# Designing a minibinder against a Fusobacterium DUF4926 protein

The target is a DUF4926 domain-containing protein from Fusobacterium.

Target sequence: MKMEELIPYFDKKVVVYFTDGTSRYGILSGTESEENEEGEYTGRELLVLDVSKHSYMSFLPEEIKKVDIIER

Starting binder sequence: QRRRRRRRRDRRGSESFIPSEAALRAILDEHPELTPENREAALRIWRRLARMSPAERRAFAPSVRFPTPGPGRYVHIDFV

The predicted pose of the binder on its target:
Amino acid sequence: MKMEELIPYFDKKVVVYFTDGTSRYGILSGTESEENEEGEYTGRELLVLDVSKHSYMSFLPEEIKKVDIIER
Amino acid sequence: QRRRRRRRRDRRGSESFIPSEAALRAILDEHPELTPENREAALRIWRRLARMSPAERRAFAPSVRFPTPGPGRYVHIDFV
């Protein structure tokens, strides 16, 4: 997907389906800038999916096949 | 129009915590995409933090990022 297509899903409980056939449930809470191993910004923006109180995933929009809102 | 949320970082100026080893393993188990190598790395970082003083932990920077098999995908665990 593209970043602009994801704006309606922010702050929603969702299932994110990845292009590799896996999926994850969480709250799509925003974006962050990608960093390389040296801590430098790569110029790519990642989506943030909150999975638990102490962990989250981040990923490129290109990794997303689709997003389904679970409701709320 | 762009939305940015930096929830976890906005909270980090206050009390942080080091999970017990059991709690860390439970967090890791919520992320089946982590490789065995990722899990080992997380445990090594936790052991290092457990030997630090509270002041050293705050200076260490509390979030650790693990690359996963998908390009441009990461798992983040807040240790503090």

All structures and binding changes here are computed predictions, not laboratory measurements.

## p.Arg7Ala

Should the p.Arg7Ala design be considered a downgrade from its parent, the starting binder?

No, it is predicted to be essentially a lateral move. Neither arginine nor alanine at this binder loop position keeps a steady hold on the target, so the charge seems dispensable. The parent stays.

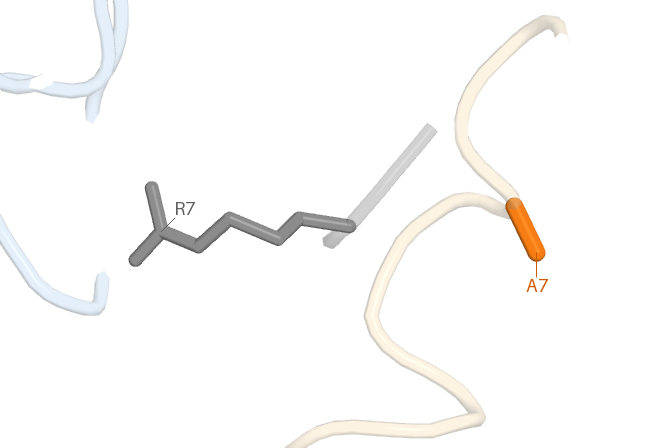
p.Arg7Ala, with the parent laid onto the new pose, shows the old side chain in gray and the new in orange, while target residues, otherwise blue, are too distant to draw. Throughout, dashed lines are the polar contacts of just the one model drawn; the text follows the consensus of the predictions, so the two can differ.

## p.Ile27Val

Frankly, is p.Ile27Val bad news for binding?

No, good news: predicted binding rises. In the binder's first helix, valine rests against target His54 as isoleucine does. Binder Ser16 and Ile18 now reach His54 too, and binder Glu30 hydrogen-bonds to target Ser52, so the smaller side chain may let its neighbors settle closer. This design becomes the parent.

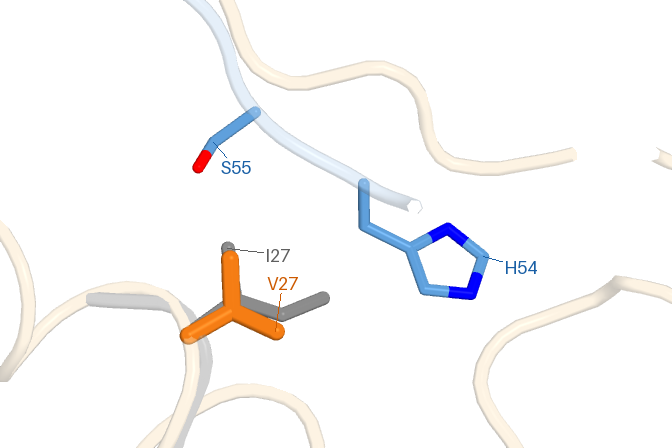
p.Ile27Val is shown with target His54 and Ser55.

## p.Arg8Ile

Suppose I introduce p.Arg8Ile. What happens to binding?

Predicted binding stays put. This loop arginine forms a salt bridge with target Asp50 in the starting binder, but only grazes Asp50 and Tyr56 in the parent. Isoleucine makes no lasting contact, apparently giving up little. It is not kept.

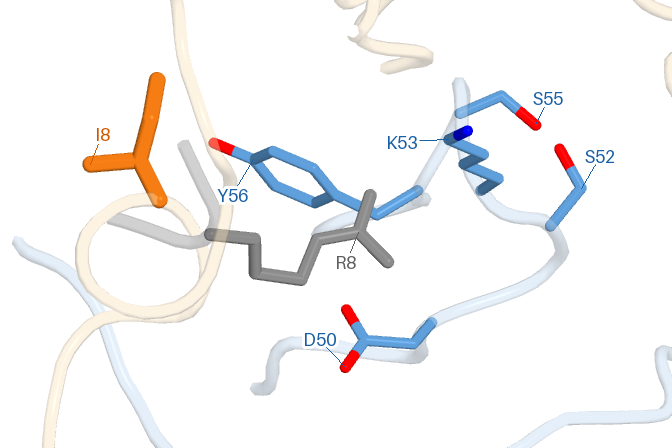
p.Arg8Ile is shown with target Asp50, Lys53 and Tyr56.

## p.Arg4Met

Should I expect p.Arg4Met to leave binding intact, or change it?

Expect it to leave binding about intact. The loop arginine hydrogen-bonds to target Ser33 and pairs with target Glu45, while uncharged methionine does neither. These contacts near the binder's N-terminus seem to count for little. The parent stays.

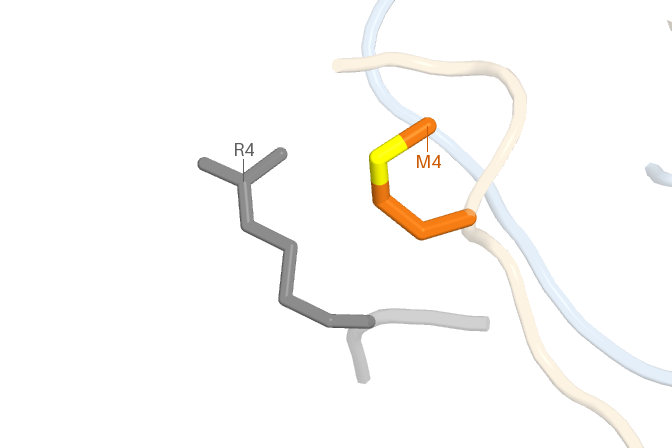
p.Arg4Met is shown with the parent laid onto the new pose and no target residue in range.

## p.Phe79Asn

Does the p.Phe79Asn design bind more tightly than the parent?

No, it is predicted to bind less tightly. Phenylalanine in the binder's C-terminal loop brushes target His54, and asparagine loses that touch. Neighboring binder Asp78 also loses a hydrogen bond to His54, suggesting that the ring helps position the end of the strand. The replacement is dropped.

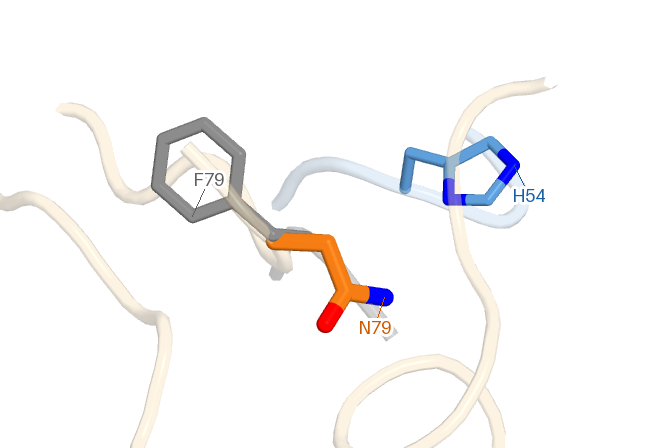
p.Phe79Asn is shown with target His54.

## p.His76Asn

Which direction does binding move with p.His76Asn?

Nowhere much; the prediction stays flat. In the binder's second strand, asparagine preserves histidine's backbone pairing and packing with target Tyr56 and its hydrogen bond to target Ser58. Its contacts with target Glu32 and Met57 disappear, but a smaller polar side chain appears sufficient. The parent keeps histidine.

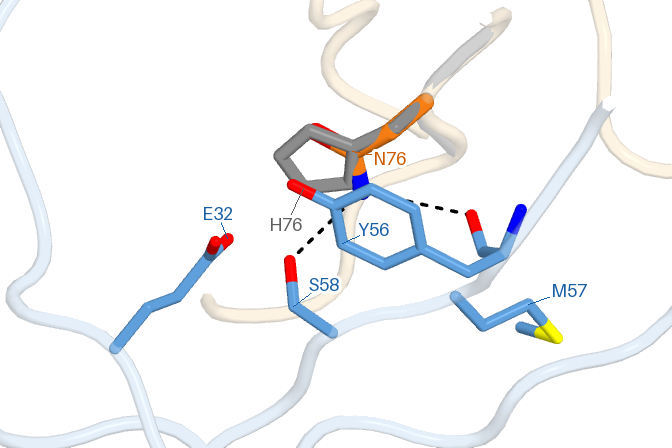
p.His76Asn is shown with target Glu32, Tyr56, Met57 and Ser58.

## p.Arg5Trp, p.Phe17Tyr and p.Ile18Ser

Should the design combining p.Arg5Trp, p.Phe17Tyr and p.Ile18Ser count as a downgrade?

Yes, a predicted downgrade. All three lie in binder loops. Trp5 trades arginine's backbone bond to target Thr31 and salt bridge to Asp50 for packing against target Ile7, Phe10, Gly30 and Thr31. Binder Tyr17 leans on target His54, but small, polar Ser18 loses isoleucine's contact there, and binder Ser16 and Val27 let go too. Thinner cover over His54 may explain the loss, though no replacement is isolated. None is kept.

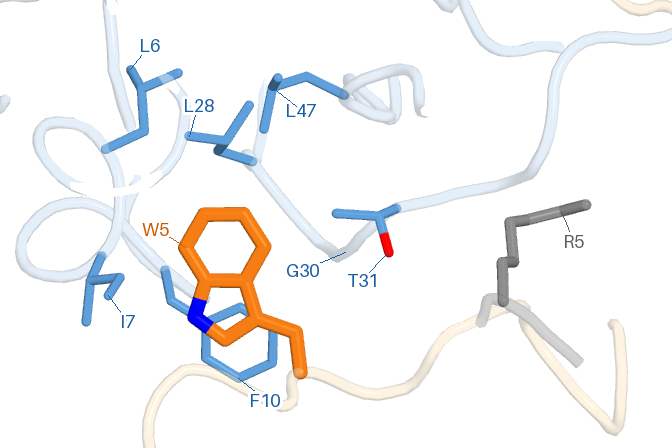
p.Arg5Trp is shown near target Ile7, Phe10, Gly30 and Thr31, with the parent laid onto the new pose.

## p.Asp78Gln

Honestly, is p.Asp78Gln bad news for binding?

No, good news: modelled binding rises. In the second strand, glutamine retains aspartate's backbone bonds and packing with target His54 and adds packing against target Tyr56. A longer, neutral side chain probably lies more comfortably along that aromatic ring. This design becomes the parent.

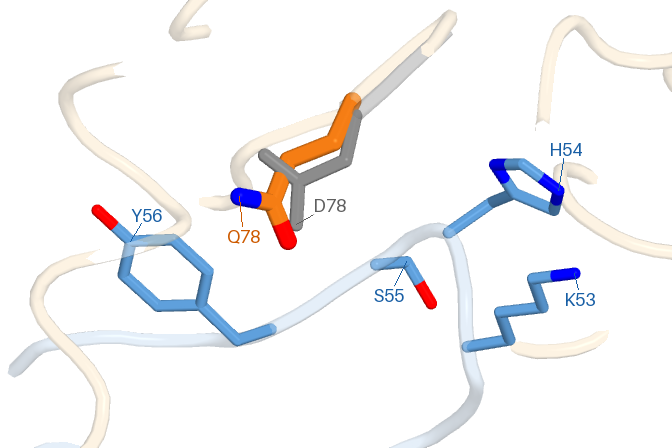
p.Asp78Gln is shown with target Lys53, His54, Ser55 and Tyr56.

## p.Val75Phe

If I introduce p.Val75Phe, what happens to binding?

Predicted binding decreases sharply. This second-strand valine lightly meets target Tyr56 and Met57, whereas phenylalanine presses on target Ser55. Binder His31 and Val27 lose their packing against target Ser55 and His54, respectively, so the bulky ring may crowd out the first helix and its following loop. Valine stays.

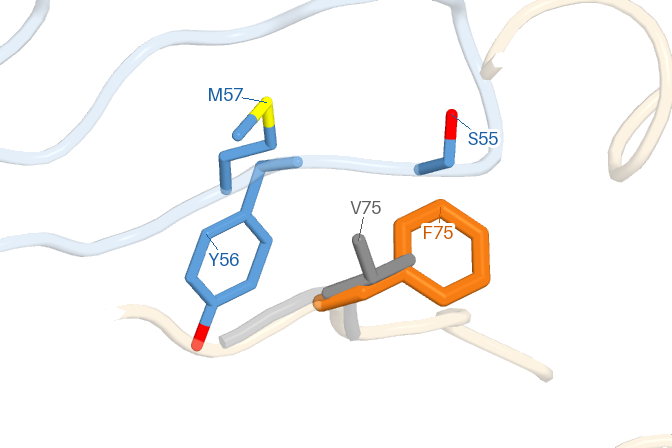
p.Val75Phe is shown with target Ser55, Tyr56 and Met57.

## p.His31Phe, p.Pro71Ile and p.His76Asn

Should I expect p.His31Phe, p.Pro71Ile and p.His76Asn together to leave binding intact, or change it?

Expect a change for the better. Binder loop residue Phe31 gives up histidine's hydrogen bonds to target Arg24 and Ser55, but extends its packing from Val51 and Ser55 to Arg24 and Met57, whose nonpolar portions suit a ring. In another loop, Ile71 makes a backbone hydrogen bond to target Glu63, which proline, lacking an amide hydrogen, cannot donate. Binder Asn76 still holds target Tyr56 and Ser58.

Since p.His76Asn alone is neutral in an earlier parent, the other two are likelier contributors, but neither is isolated. All three carry forward in the new parent.

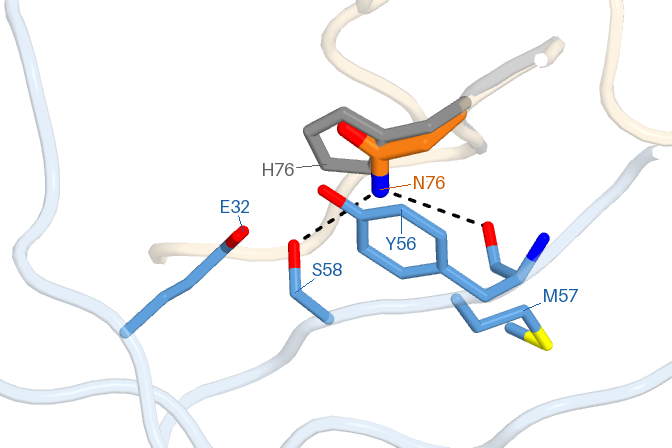
p.His76Asn is shown with target Glu32, Tyr56, Met57 and Ser58.

## p.Arg2Met, p.Glu30Leu and p.Pro32Arg

Does the design with p.Arg2Met, p.Glu30Leu and p.Pro32Arg bind more tightly than the parent?

No, far less tightly, by prediction. Binder loop position 2 has no stable contact either way. In the first helix, Leu30 exchanges a backbone hydrogen bond to target Arg24 for packing against Arg24, Val51 and Ser55. Binder loop residue Arg32 loses proline's slight touch on Arg24.

Binder Ile18 and Val27 also release target His54, suggesting a shifted helix, though the blame cannot be divided among the replacements. The parent stays.

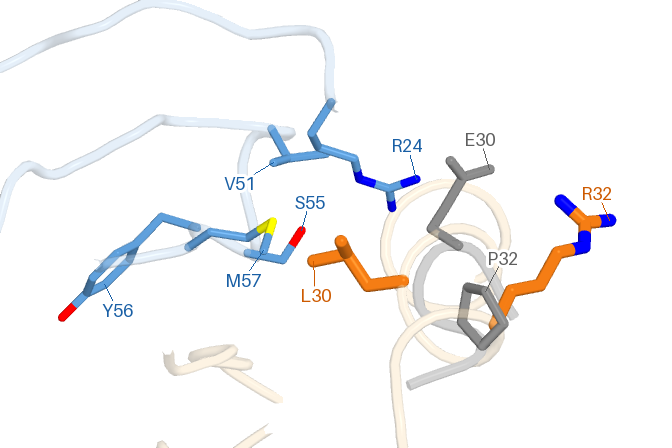
p.Glu30Leu and p.Pro32Arg are shown with target Arg24, Val51 and Ser55.

## p.Ser14Arg

Which direction does binding move with p.Ser14Arg?

Downward, in the prediction. Neither serine nor arginine in this binder loop engages the target consistently, so the contacts do not explain the decline. Serine stays.

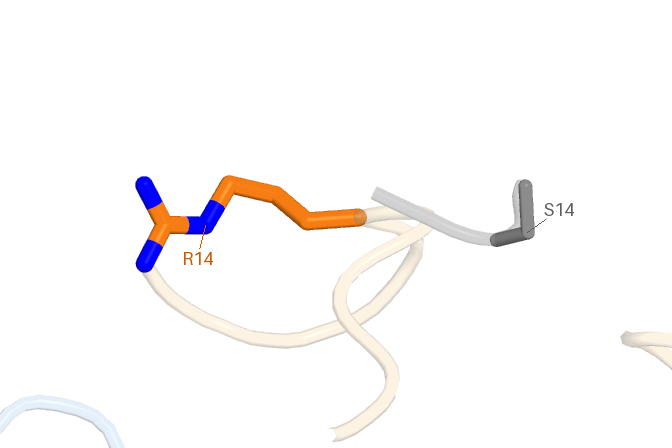
p.Ser14Arg is shown with the parent laid onto the new pose and no target residue in range.

## p.Phe17His

Should p.Phe17His be considered a downgrade from the parent?

Yes, a large predicted downgrade. This loop phenylalanine only skims target His54, and histidine makes no steady contact. Binder Ile18 and Val27 both lose His54, while binder Pro19 meets it instead. The hydrophobic ring may therefore organize the binder around that histidine. Phenylalanine stays.

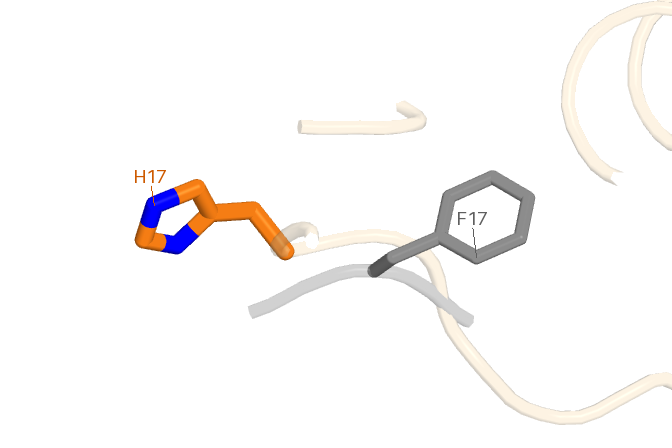
p.Phe17His is shown with no target residue near enough to draw.

## p.Arg44Ala

Plainly put, is p.Arg44Ala bad news for binding?

No, the prediction is neutral news. This position in the binder's second helix has no persistent target contact before or after, and alanine generally suits helices. The parent stays.

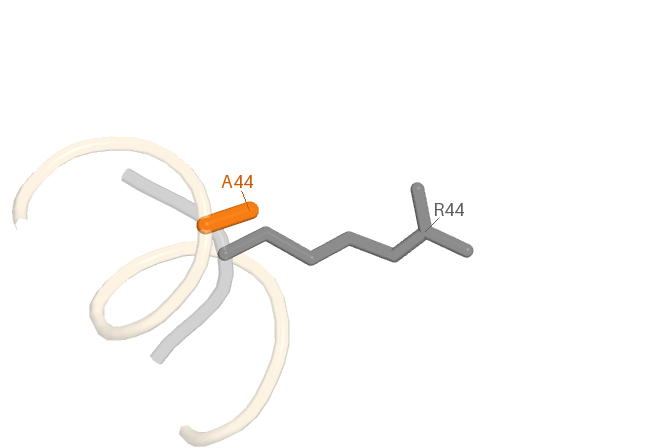
p.Arg44Ala is shown with no target residue near enough to draw.

## p.Arg2Lys, p.Val27His and p.Gly72Tyr

Suppose I introduce p.Arg2Lys, p.Val27His and p.Gly72Tyr. What happens to binding?

Computed binding decreases greatly. Binder loop position 2 remains unengaged, and helix residue His27 touches target His54 as valine does. Just before the second strand, Tyr72 loses glycine's backbone pairing with target Leu60, instead contacting target Phe18, Met57 and Thr22. Binder Ile71 and Arg73 also lose target Glu63. Bulk at position 72 plausibly distorts this stretch, although the other replacements may contribute. None is kept.

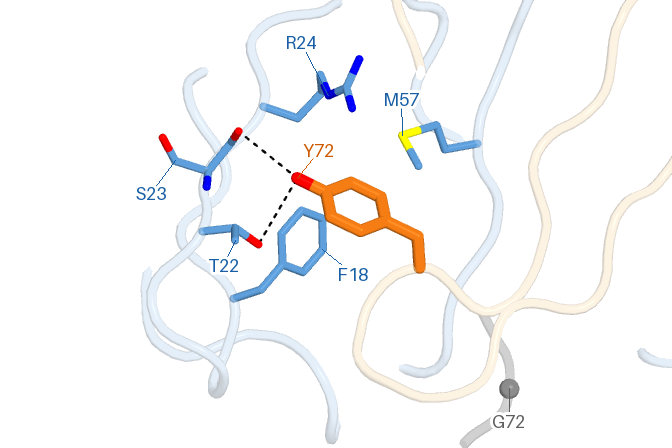
p.Gly72Tyr is shown near target Phe18, Thr22 and Met57, with the parent laid onto the new pose.

## p.Arg73Leu

Should I expect p.Arg73Leu to leave binding intact, or change it?

Expect a change, much for the worse. This second-strand arginine lies against target Phe18, Phe59 and Glu63 and forms salt bridges with Asp20 and Glu63. Leucine lacks the reach and charge for those acids, a likely cause. The design cannot be placed reliably on the target, so its contacts are unknown. Arginine stays.

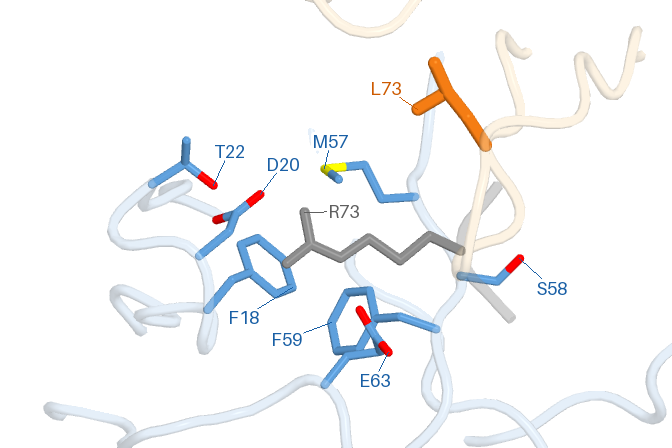
p.Arg73Leu is laid onto the parent's pose beside target Phe18, Asp20, Phe59 and Glu63.

## p.Gln78Asp

Does the p.Gln78Asp design bind more tightly than the parent?

No, less tightly, as modelled. Restoring aspartate preserves the strand's backbone bonds to target His54 but removes packing against His54 and Tyr56. This supports the inference that glutamine helps through its side chain. Glutamine stays.

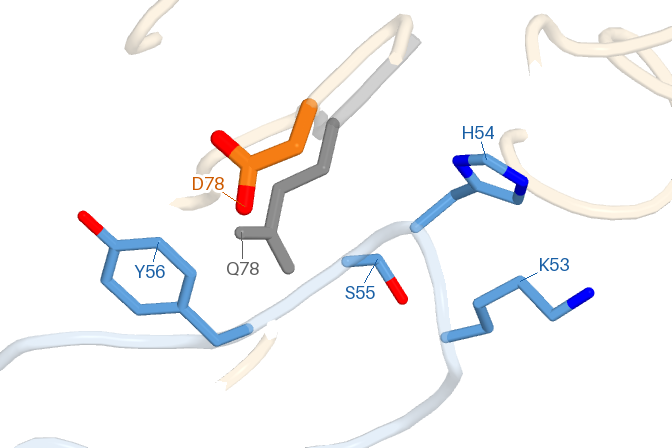
p.Gln78Asp is shown with target Lys53, His54, Ser55 and Tyr56.

## p.Arg65Ile

Which direction does binding move with p.Arg65Ile?

Steeply downward, in the prediction. This first-strand arginine loosely borders the target's acidic stretch from Glu32 to Glu35, where isoleucine makes no steady contact. Hydrogen bonds from binder Ile71 to target Glu63 and binder Asn76 to target Ser58 also vanish. Lost charge attraction or shifted strands could be responsible. The parent stays.

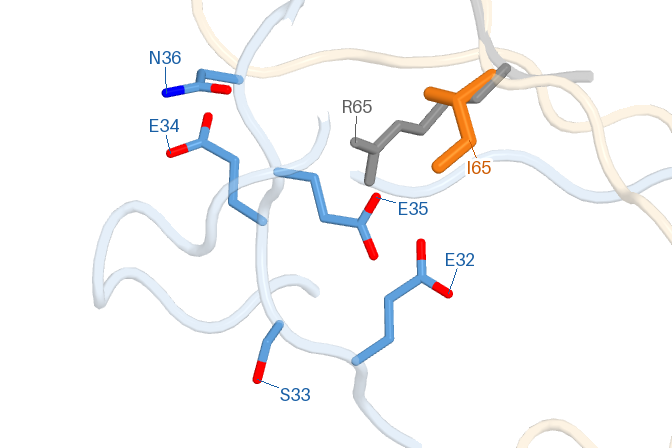
p.Arg65Ile is shown with target Glu32 through Asn36.

## p.Phe31Asn, p.Arg73Lys and p.Gln78Ser

Should the design with p.Phe31Asn, p.Arg73Lys and p.Gln78Ser be considered a downgrade?

No, essentially a lateral move in predicted binding. Binder Asn31 replaces the loop's broad packing with a hydrogen bond to target Ser55, and strand residue Ser78 keeps target His54 but loses Tyr56. Binder Lys73 leaves arginine's site for a salt bridge with target Glu34, packing against Leu46 and backbone pairing with Ser58, close to the like charge of target Arg44.

Binder Gly72 loses target Leu60 while binder Ile71 gains target Phe18, suggesting that the strand slides into another arrangement whose gains offset its losses. The individual effects cannot be separated, and the parent stays.

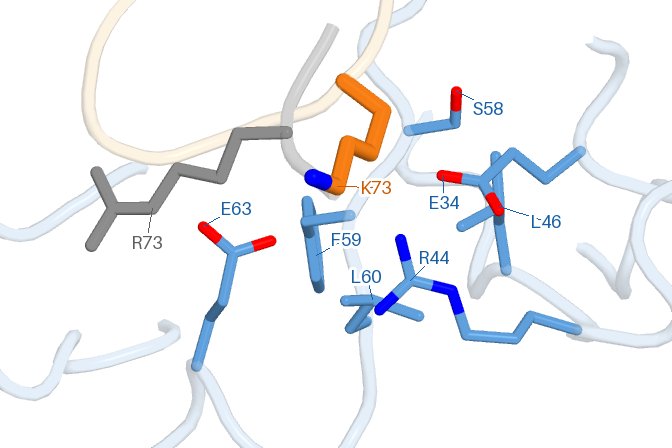
p.Arg73Lys is shown with target Glu34, Arg44, Leu46 and Ser58.

## The final design

Which design comes out best overall?

The one carrying p.Ile27Val, p.His31Phe, p.Pro71Ile, p.His76Asn and p.Asp78Gln. It is predicted to bind far better than the starting binder, with a confidently modelled interface.

Final binder sequence: QRRRRRRRRDRRGSESFIPSEAALRAVLDEFPELTPENREAALRIWRRLARMSPAERRAFAPSVRFPTPGIGRYVNIQFV

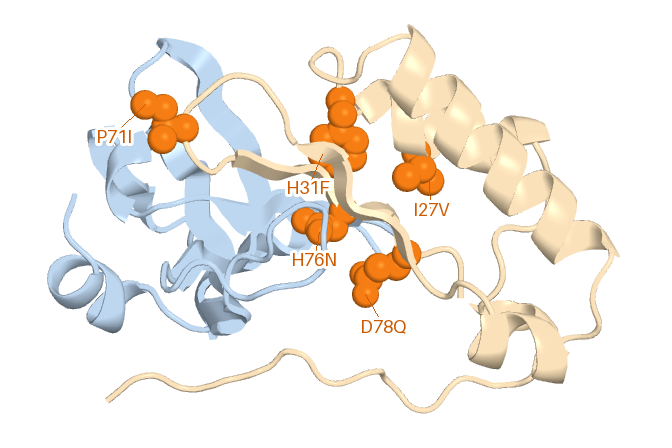
The final complex shows the target in pale blue, the binder in pale orange and side chains that differ from the start as orange spheres.

## What does this target want from a binder?

The predictions favor backbone pairing of binder Gly72, Tyr74, Asn76 and Gln78 with target Leu60, Ser58, Tyr56 and His54, respectively. Along this binder stretch, they favor compact valine at 75, polar histidine or asparagine at 76, and glutamine over aspartate at 78. Position 73 appears to need a long, positive side chain, with arginine bridging target Asp20 and Glu63. Lysine is tolerated in one combination, with different partners.

They also favor hydrophobic cover over target His54 from binder Ile18 and Val27, apparently supported by Phe17. An aromatic ring at binder position 31 and a backbone donor at 71 belong to a favored combination, though neither is shown to be essential.

The predictions argue against phenylalanine at binder position 75, leucine at 73, arginine at 14 and, less certainly, bulk at 72. Binder Arg4, Arg7, Arg8 and Arg44 each tolerate the replacement tried. Light contact does not guarantee such freedom, however: binder Phe17, Arg65 and Phe79 hardly meet the target, yet replacing each weakens predicted binding.